Q: The target is an OmpR/PhoB-type domain-containing protein from Actinomycetes: MRVRLLGALEVLDDDGAPVAVAGARVRALLAVLALQPGRLVPADRLVDALWEDGPPANAANALQTLVKRLRAALGRSGAVLWRDGGYVLGVERRRSTPTCSPH

The starting nanobody, numbered sequentially, is: QVQLQESGGGLVQAGGSLRLSCAASGIPVDLWDAAWYRQTPGKQRERIAIIDIDGSINYVDSVKGRFTISRDDAKNTMYLQMNSLIPEDTAVYYCNLQDFDGDPDDEFWGRGTQVTVSS

Folding the sequences together gives this model.
């Protein structure tokens, strides 16, 4: 799976076909994780990033729901892993300059 | 990308039954609030049945006991079984996936299917 963040968010599988990620907040979750690929983003930081006007009463459950949707959308094309109180996006990261083409 | 497609509508006599289907692509029906709505001309669209993300099922009083909402996760499809139909059930029926607790702006709609119940 390749995630391209130069401009609009794009998700491509290993064959270069588009991967649909339904839901604006699910796409925002992916974008936040993809800015730090292979690095842990703490759950509290994800909650703050995804709900700027304040989280829902059950923020932990709401984040888990978004993660389940993201995992389902990515399938075997990528991994969203739980580590030490946060999540890690486990994808191969290969990008060039800001004007570059996709992988 | 995301598509919801209803089928199974049509003309039926009062007392009859129909089963509506909503096939989804690009979105898993079991990870969203799944609902059926209906609309008659000149009225607001009404939610008549819902399975929420936690699996709780609710109906409006006018269809309770006659309609059953369900889903088949392997086929990524949700259904509305409509029994004991009456002329007042005549409407366009829409399937819907939404996130009522998280982000109500994340909503997806089918194009609708007409159900007509003759007396």

A: All structures and binding effects here are computed predictions, not measurements.

Q: The first round makes Pro28Leu and Leu31Pro in the binder's CDR1, and Gly102Gln and Phe108Thr in CDR3. Leu31 packs against target Arg69 and makes a backbone hydrogen bond with it; the others only graze the target. What's the verdict?

A: Unfavorable, with much weaker predicted binding and no reliable pose. Proline may distort the backbone at Leu31, but no mutation is isolated. The starting design remains the parent.

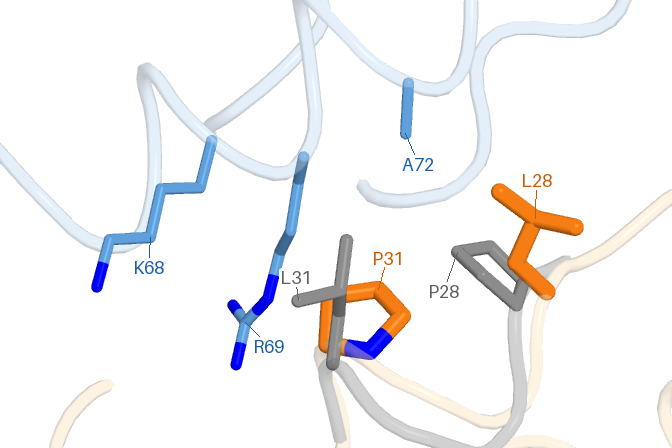
Leu31Pro and Pro28Leu overlaid near target Lys68, Arg69 and Ala72, with old side chains gray, new ones orange and target residues blue. Here and below, any dashes link polar atoms that lie close in one sampled model; the description keeps to bonds found in a majority of the models.

Q: Next come Phe100Tyr, Asp103Val, Asp105Glu and Phe108Leu in CDR3. Asp103 forms a salt bridge with target Arg25, Phe108 brushes Ala22 and Gly23, and the others lack steady contacts. Is this variant worse?

A: No, it is predicted to bind better and becomes the parent. Tyr100 hydrogen-bonds to target Trp51 and packs against it and Pro56, while Glu105 bonds to the Ala24 backbone. Val103 loses the Arg25 bridge, but binder Asp99 gains one. The new hydrogen bonds plausibly help, though the credit can't be divided.

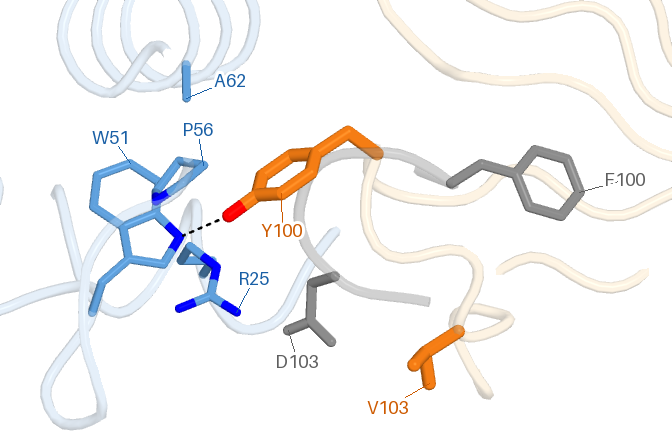
Phe100Tyr and Asp103Val with target Arg25, Trp51 and Pro56.

Q: What's the binding verdict on Asp33Asn in CDR1 with Asp106Glu in CDR3? Neither aspartate touches the target steadily in this parent.

A: Favorable: stronger predicted binding, so both carry forward. Neither new residue makes a steady contact, which leaves the gain unexplained.

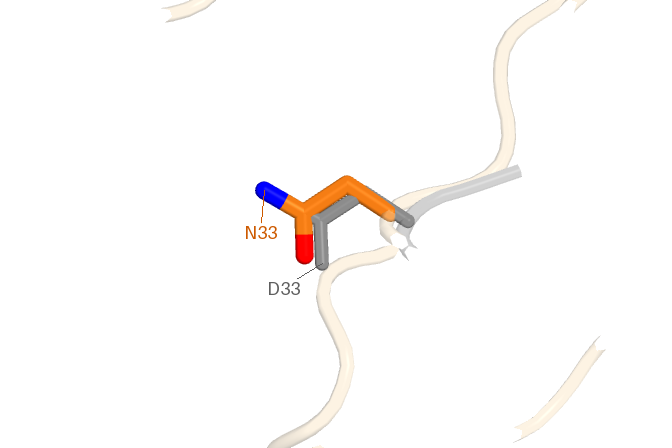
Asp33Asn, with no target residue close enough to draw.

Q: Binder Leu31 rests against target Lys68 and Arg69. Binder Glu107 touches Ala22, bonds to the Gly23 backbone and pairs with target Arg27. How do Leu31Val and Glu107Asp fare?

A: Predicted binding is much weaker, with no dependable pose, so the parent stays. Both side chains shorten, and either might fall short of its partners.

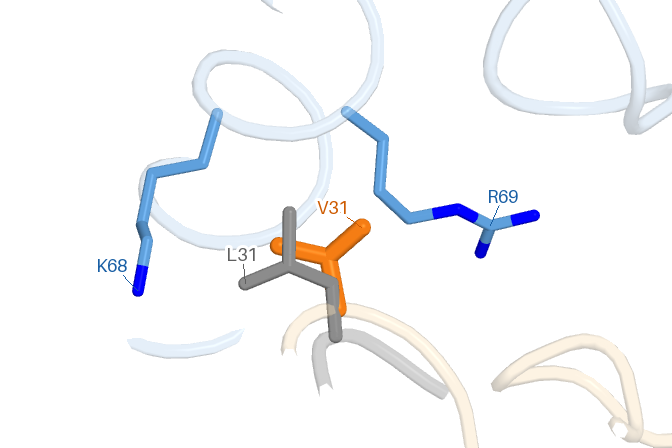
Leu31Val beside target Lys68 and Arg69.

Q: Now take Val29Leu, Glu106Asp, Glu107Gln and Leu108Phe. Glu107 has those same contacts, Leu108 grazes target Ala22, and the others have no steady partner. Is this worse than the parent?

A: No, it is predicted to be about equivalent, and the parent stays. Gln107 lets go of the target, while Asp106 bonds to the backbone of target Ala24 and Arg25, and Phe108 packs on Ala22. Binder Pro28 and Trp32 lose some packing, so gains and losses may cancel.

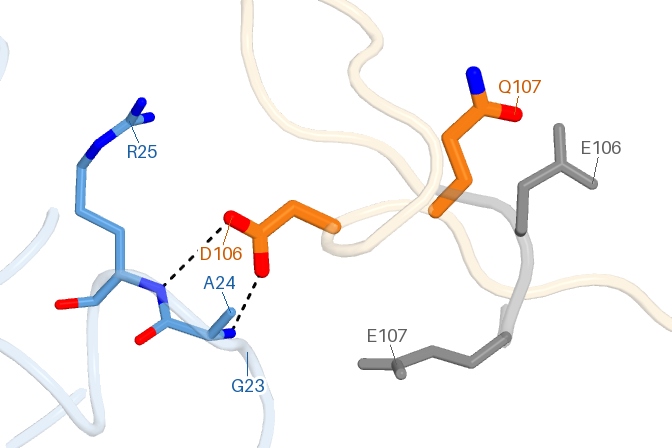
Glu106Asp and Glu107Gln overlaid near target Gly23, Ala24 and Arg25.

Q: Binder Pro28 sits against target Ala72, and Asp99 bridges target Arg25 and Arg69. What's the binding verdict on Pro28Met with Asp99Glu?

A: Unfavorable: weaker predicted binding, and neither is kept. Met28 only skims Ala72, and Glu99 holds Arg25 but loses Arg69. Binder Tyr100 also loses its packing, and Asp101 its bridge to Arg25. The longer acid may fit poorly between the arginines, though Met28 could contribute.

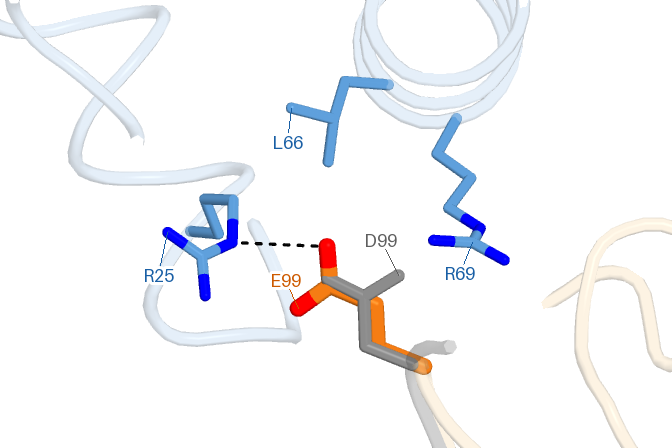
Asp99Glu with target Arg25, Leu66 and Arg69.

Q: What about Glu107Gln alone, replacing the binder residue that contacts target Ala22, Gly23 and Arg27?

A: Predicted binding improves, making this the parent. Gln107 has no steady contact, but neighboring Glu106 now packs on target Ala24 and hydrogen-bonds to the backbone of Ala24 and Arg25. Removing the charge may let the loop settle differently, outweighing the lost salt bridge and a few other contacts, including Glu105's bond to Ala24.

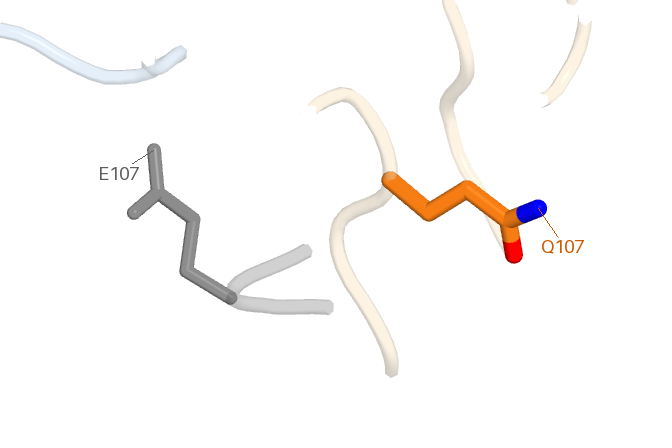
Glu107Gln overlaid, with no target residue close enough to draw.

Q: Trp32 in CDR1 packs against target Ala22 and Arg69. Is Trp32Glu worse than the parent?

A: Yes, it is predicted to be far worse, with no credible pose, and is dropped. An acid near arginine sounds attractive, but probably cannot replace the broad ring's packing.

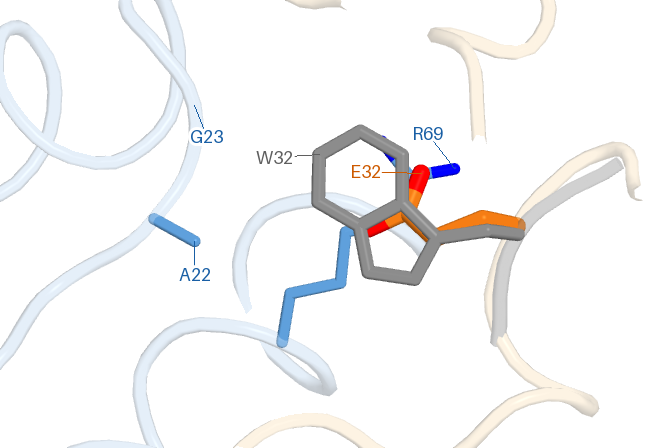
Trp32Glu overlaid near target Ala22, Gly23 and Arg69.

Q: The next round combines Leu31Ala, Asp99Gln, Tyr100Glu and Glu105Lys. On the target, Leu31 contacts Lys68 and Arg69, Asp99 bridges Arg25 and Arg69, Tyr100 holds Trp51 and Pro56, and Glu105 grazes Ala24. What's the binding verdict?

A: Unfavorable: far weaker predicted binding and no trustworthy pose, so the parent stands. Packing groups and the acid between the arginines disappear together, and the blame can't be assigned.

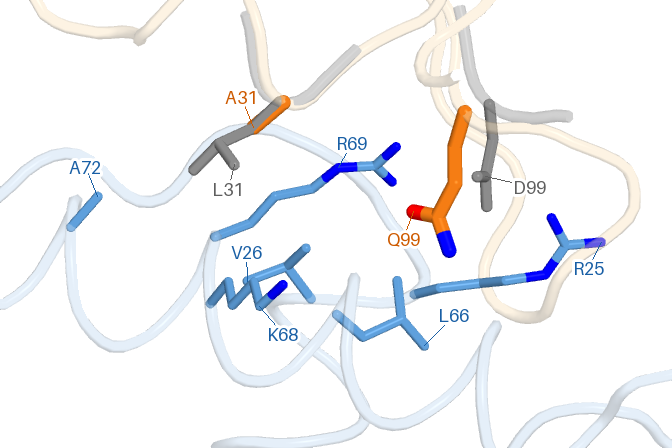
Leu31Ala and Asp99Gln overlaid near target Arg25, Lys68 and Arg69.

Q: Ile53 in CDR2 just reaches target Thr65, while binder Tyr100 bonds to Trp51 and packs on Pro56. What's the verdict on Ile53Met with Tyr100Glu?

A: Predicted binding falls sharply, and both are discarded. Met53 packs on Thr65, but Glu100 leaves Trp51 and Pro56 and merely brushes Thr65 and Arg69. Binder Asp99 also loses its Arg69 bridge. Losing the tyrosine is the likelier cause.

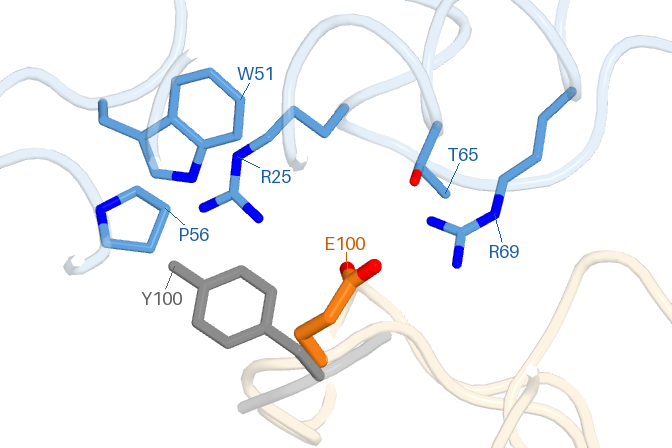
Tyr100Glu with target Trp51, Pro56, Thr65 and Arg69.

Q: Binder Trp32 lies against target Ala22 and Arg69, and Glu106 grips the backbone of Ala24 and Arg25. Is Trp32Tyr with Glu106Asp worse?

A: Yes, far worse by prediction, with no convincing pose, so the parent stays. Asp106 made those backbone bonds in the fifth round, which points suspicion at the smaller ring at position 32.

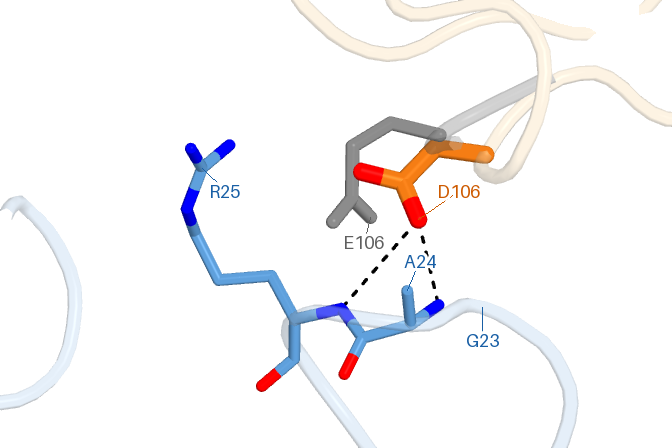
Glu106Asp beside target Gly23, Ala24 and Arg25.

Q: What's the binding verdict on Tyr100His with Asp101Glu? The tyrosine contacts target Trp51 and Pro56, and the aspartate pairs with Arg25.

A: Unfavorable: much weaker computed binding, and neither is kept. Glu101 retains the Arg25 bridge, but His100 has no steady contact, and binder Asp99 loses its arginine partners. Histidine may be too short to reach Trp51.

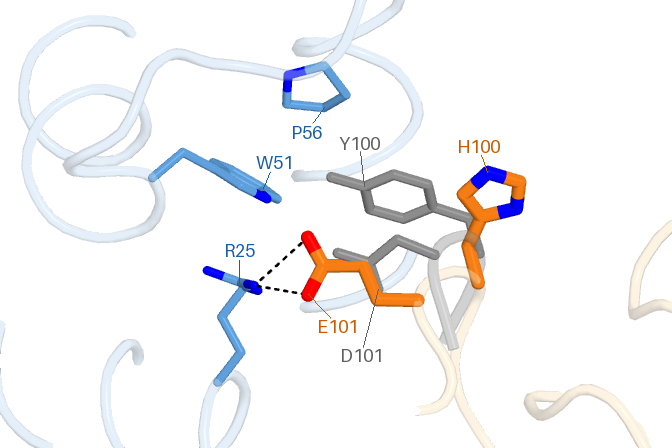
Tyr100His and Asp101Glu with target Arg25, Trp51 and Pro56.

Q: Binder Leu31 packs against target Lys68 and Arg69, and Gln98 in CDR3 skims Arg69. How do Leu31Phe and Gln98Glu fare?

A: Expected binding is far weaker, with no reliable pose, and the parent stands. Phenylalanine may fit poorly where leucine sits, but the added charge could also be responsible.

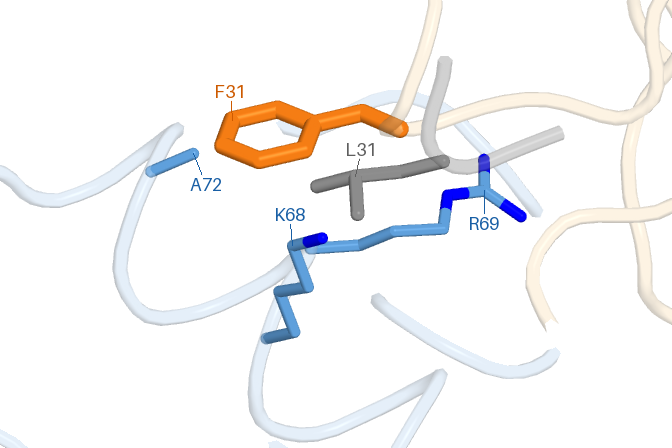
Leu31Phe near target Lys68, Arg69 and Ala72.

Q: Now consider Ile27Leu, Pro28His, Asp101Lys and Glu106Asp. On the target, the old residues respectively graze Ala22, pack on Ala72, pair with Arg25, and bond to the Ala24 and Arg25 backbone. Is this variant worse?

A: Yes, it is predicted to be much worse, lacks a dependable pose and is dropped. Lys101 would put a positive charge near target Arg25, one plausible cause among several.

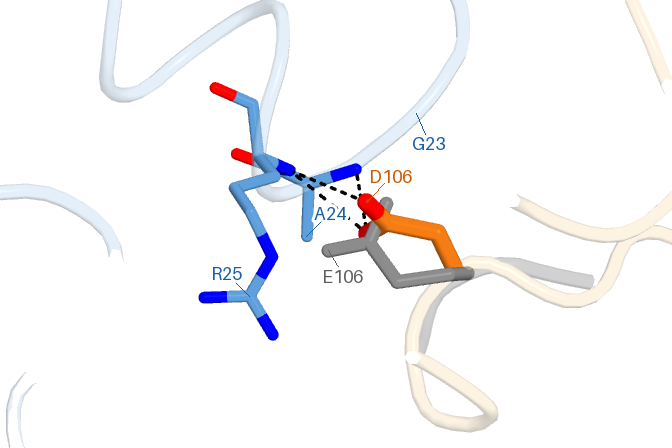
Glu106Asp with target Gly23, Ala24 and Arg25.

Q: What's the binding verdict on Trp32Gln alone, replacing the ring against target Ala22 and Arg69?

A: Unfavorable: far weaker predicted binding with no credible pose, so Trp32 stays. Neutral glutamine fares like glutamate, suggesting that the missing ring matters more than charge.

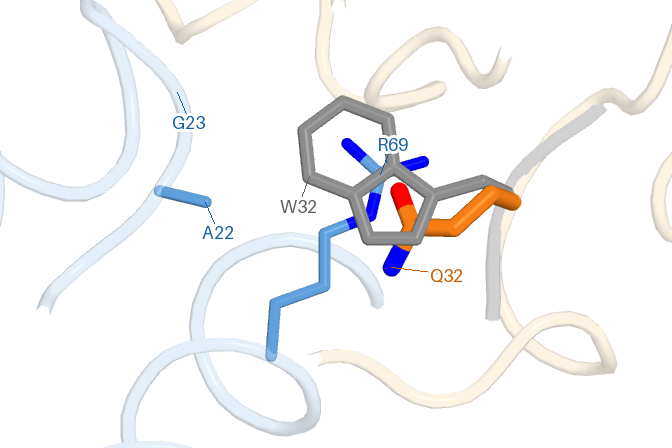
Trp32Gln overlaid near target Ala22, Gly23 and Arg69.

Q: Binder Asp99 bridges target Arg25 and Arg69, and Tyr100 holds Trp51 and Pro56. What's the verdict on Asp99Glu with Tyr100Glu?

A: Modelled binding is much weaker, and the parent stays. Glu100 pairs with Arg69, while Glu99 shifts to target Gly23 and the Arg25 backbone. Binder Glu106 trades its backbone bonds for a bridge to target Arg27. The new salt bridges apparently cannot replace the original arrangement.

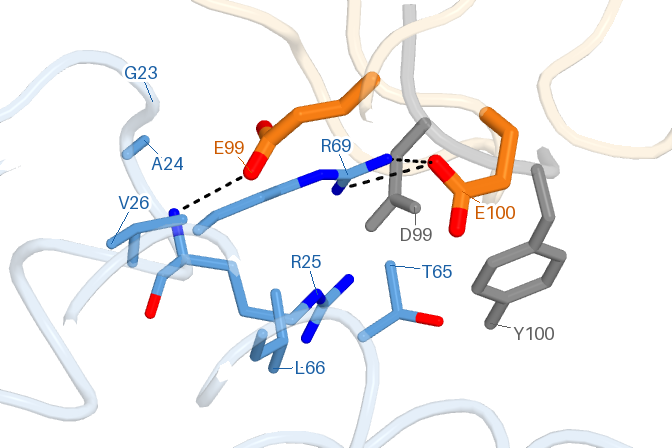
Asp99Glu and Tyr100Glu with target Gly23, Arg25 and Arg69.

Q: Take Trp32Glu, Gln98Met, Tyr100Glu and Glu105Leu. Trp32 packs on target Ala22 and Arg69, Tyr100 contacts Trp51 and Pro56, and the others graze Arg69 and Ala24. Is this worse than the parent?

A: Yes, far worse in predicted binding, with no convincing pose, so it is dropped. Trp32Glu alone had a similar effect and could account for this.

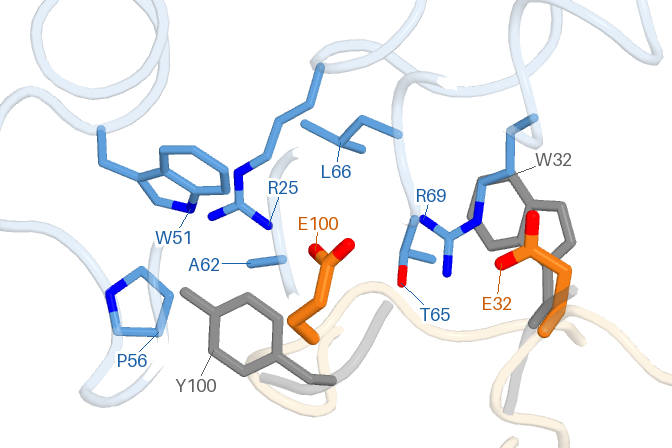
Tyr100Glu and Trp32Glu overlaid near target Trp51, Pro56 and Arg69.

Q: Which design is best overall?

A: The seventh round's, carrying Asp33Asn, Phe100Tyr, Asp103Val, Asp105Glu, Asp106Glu, Glu107Gln and Phe108Leu. It is predicted to bind far better than the starting design, with moderate confidence in the interface. Its sequence is: QVQLQESGGGLVQAGGSLRLSCAASGIPVDLWNAAWYRQTPGKQRERIAIIDIDGSINYVDSVKGRFTISRDDAKNTMYLQMNSLIPEDTAVYYCNLQDYDGVPEEQLWGRGTQVTVSS

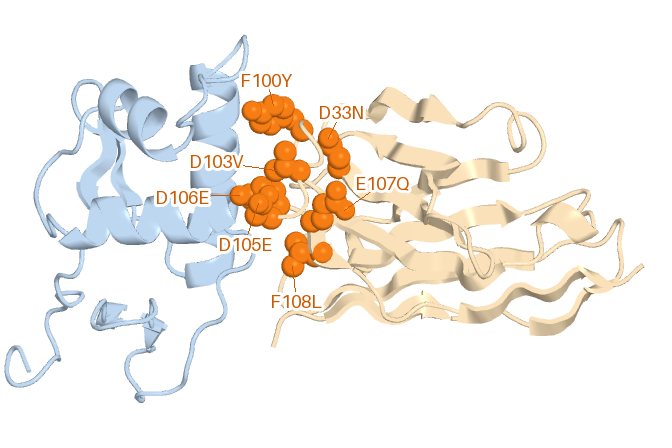
The final complex, with the target pale blue, the binder pale orange and side chains that differ from the start as orange spheres.

Q: What does this target want from a binder?

A: The predictions favor packing and well-placed acids around the target's helical Arg25 and Arg69. In CDR1, that means tryptophan at 32 against Ala22 and Arg69, the best-supported requirement, and probably leucine at 31 against Lys68 and Arg69. Binder Pro28 adds packing on Ala72, as Val2 and Leu108 do on Ala22.

In CDR3, they favor a short acid at 99 between the arginines, an acid at 101 facing Arg25, and tyrosine at 100 reaching Trp51 and Pro56. An acid at 106 holds the Ala24 and Arg25 backbone, with neutral glutamine preferred to glutamate at 107.

They disfavor replacing Trp32 and, on evidence from combined mutations only, changing Leu31, lengthening Asp99 or swapping Tyr100 for glutamate or histidine. Above all, avoid trading aromatic packing for extra negative charge just because arginines are nearby.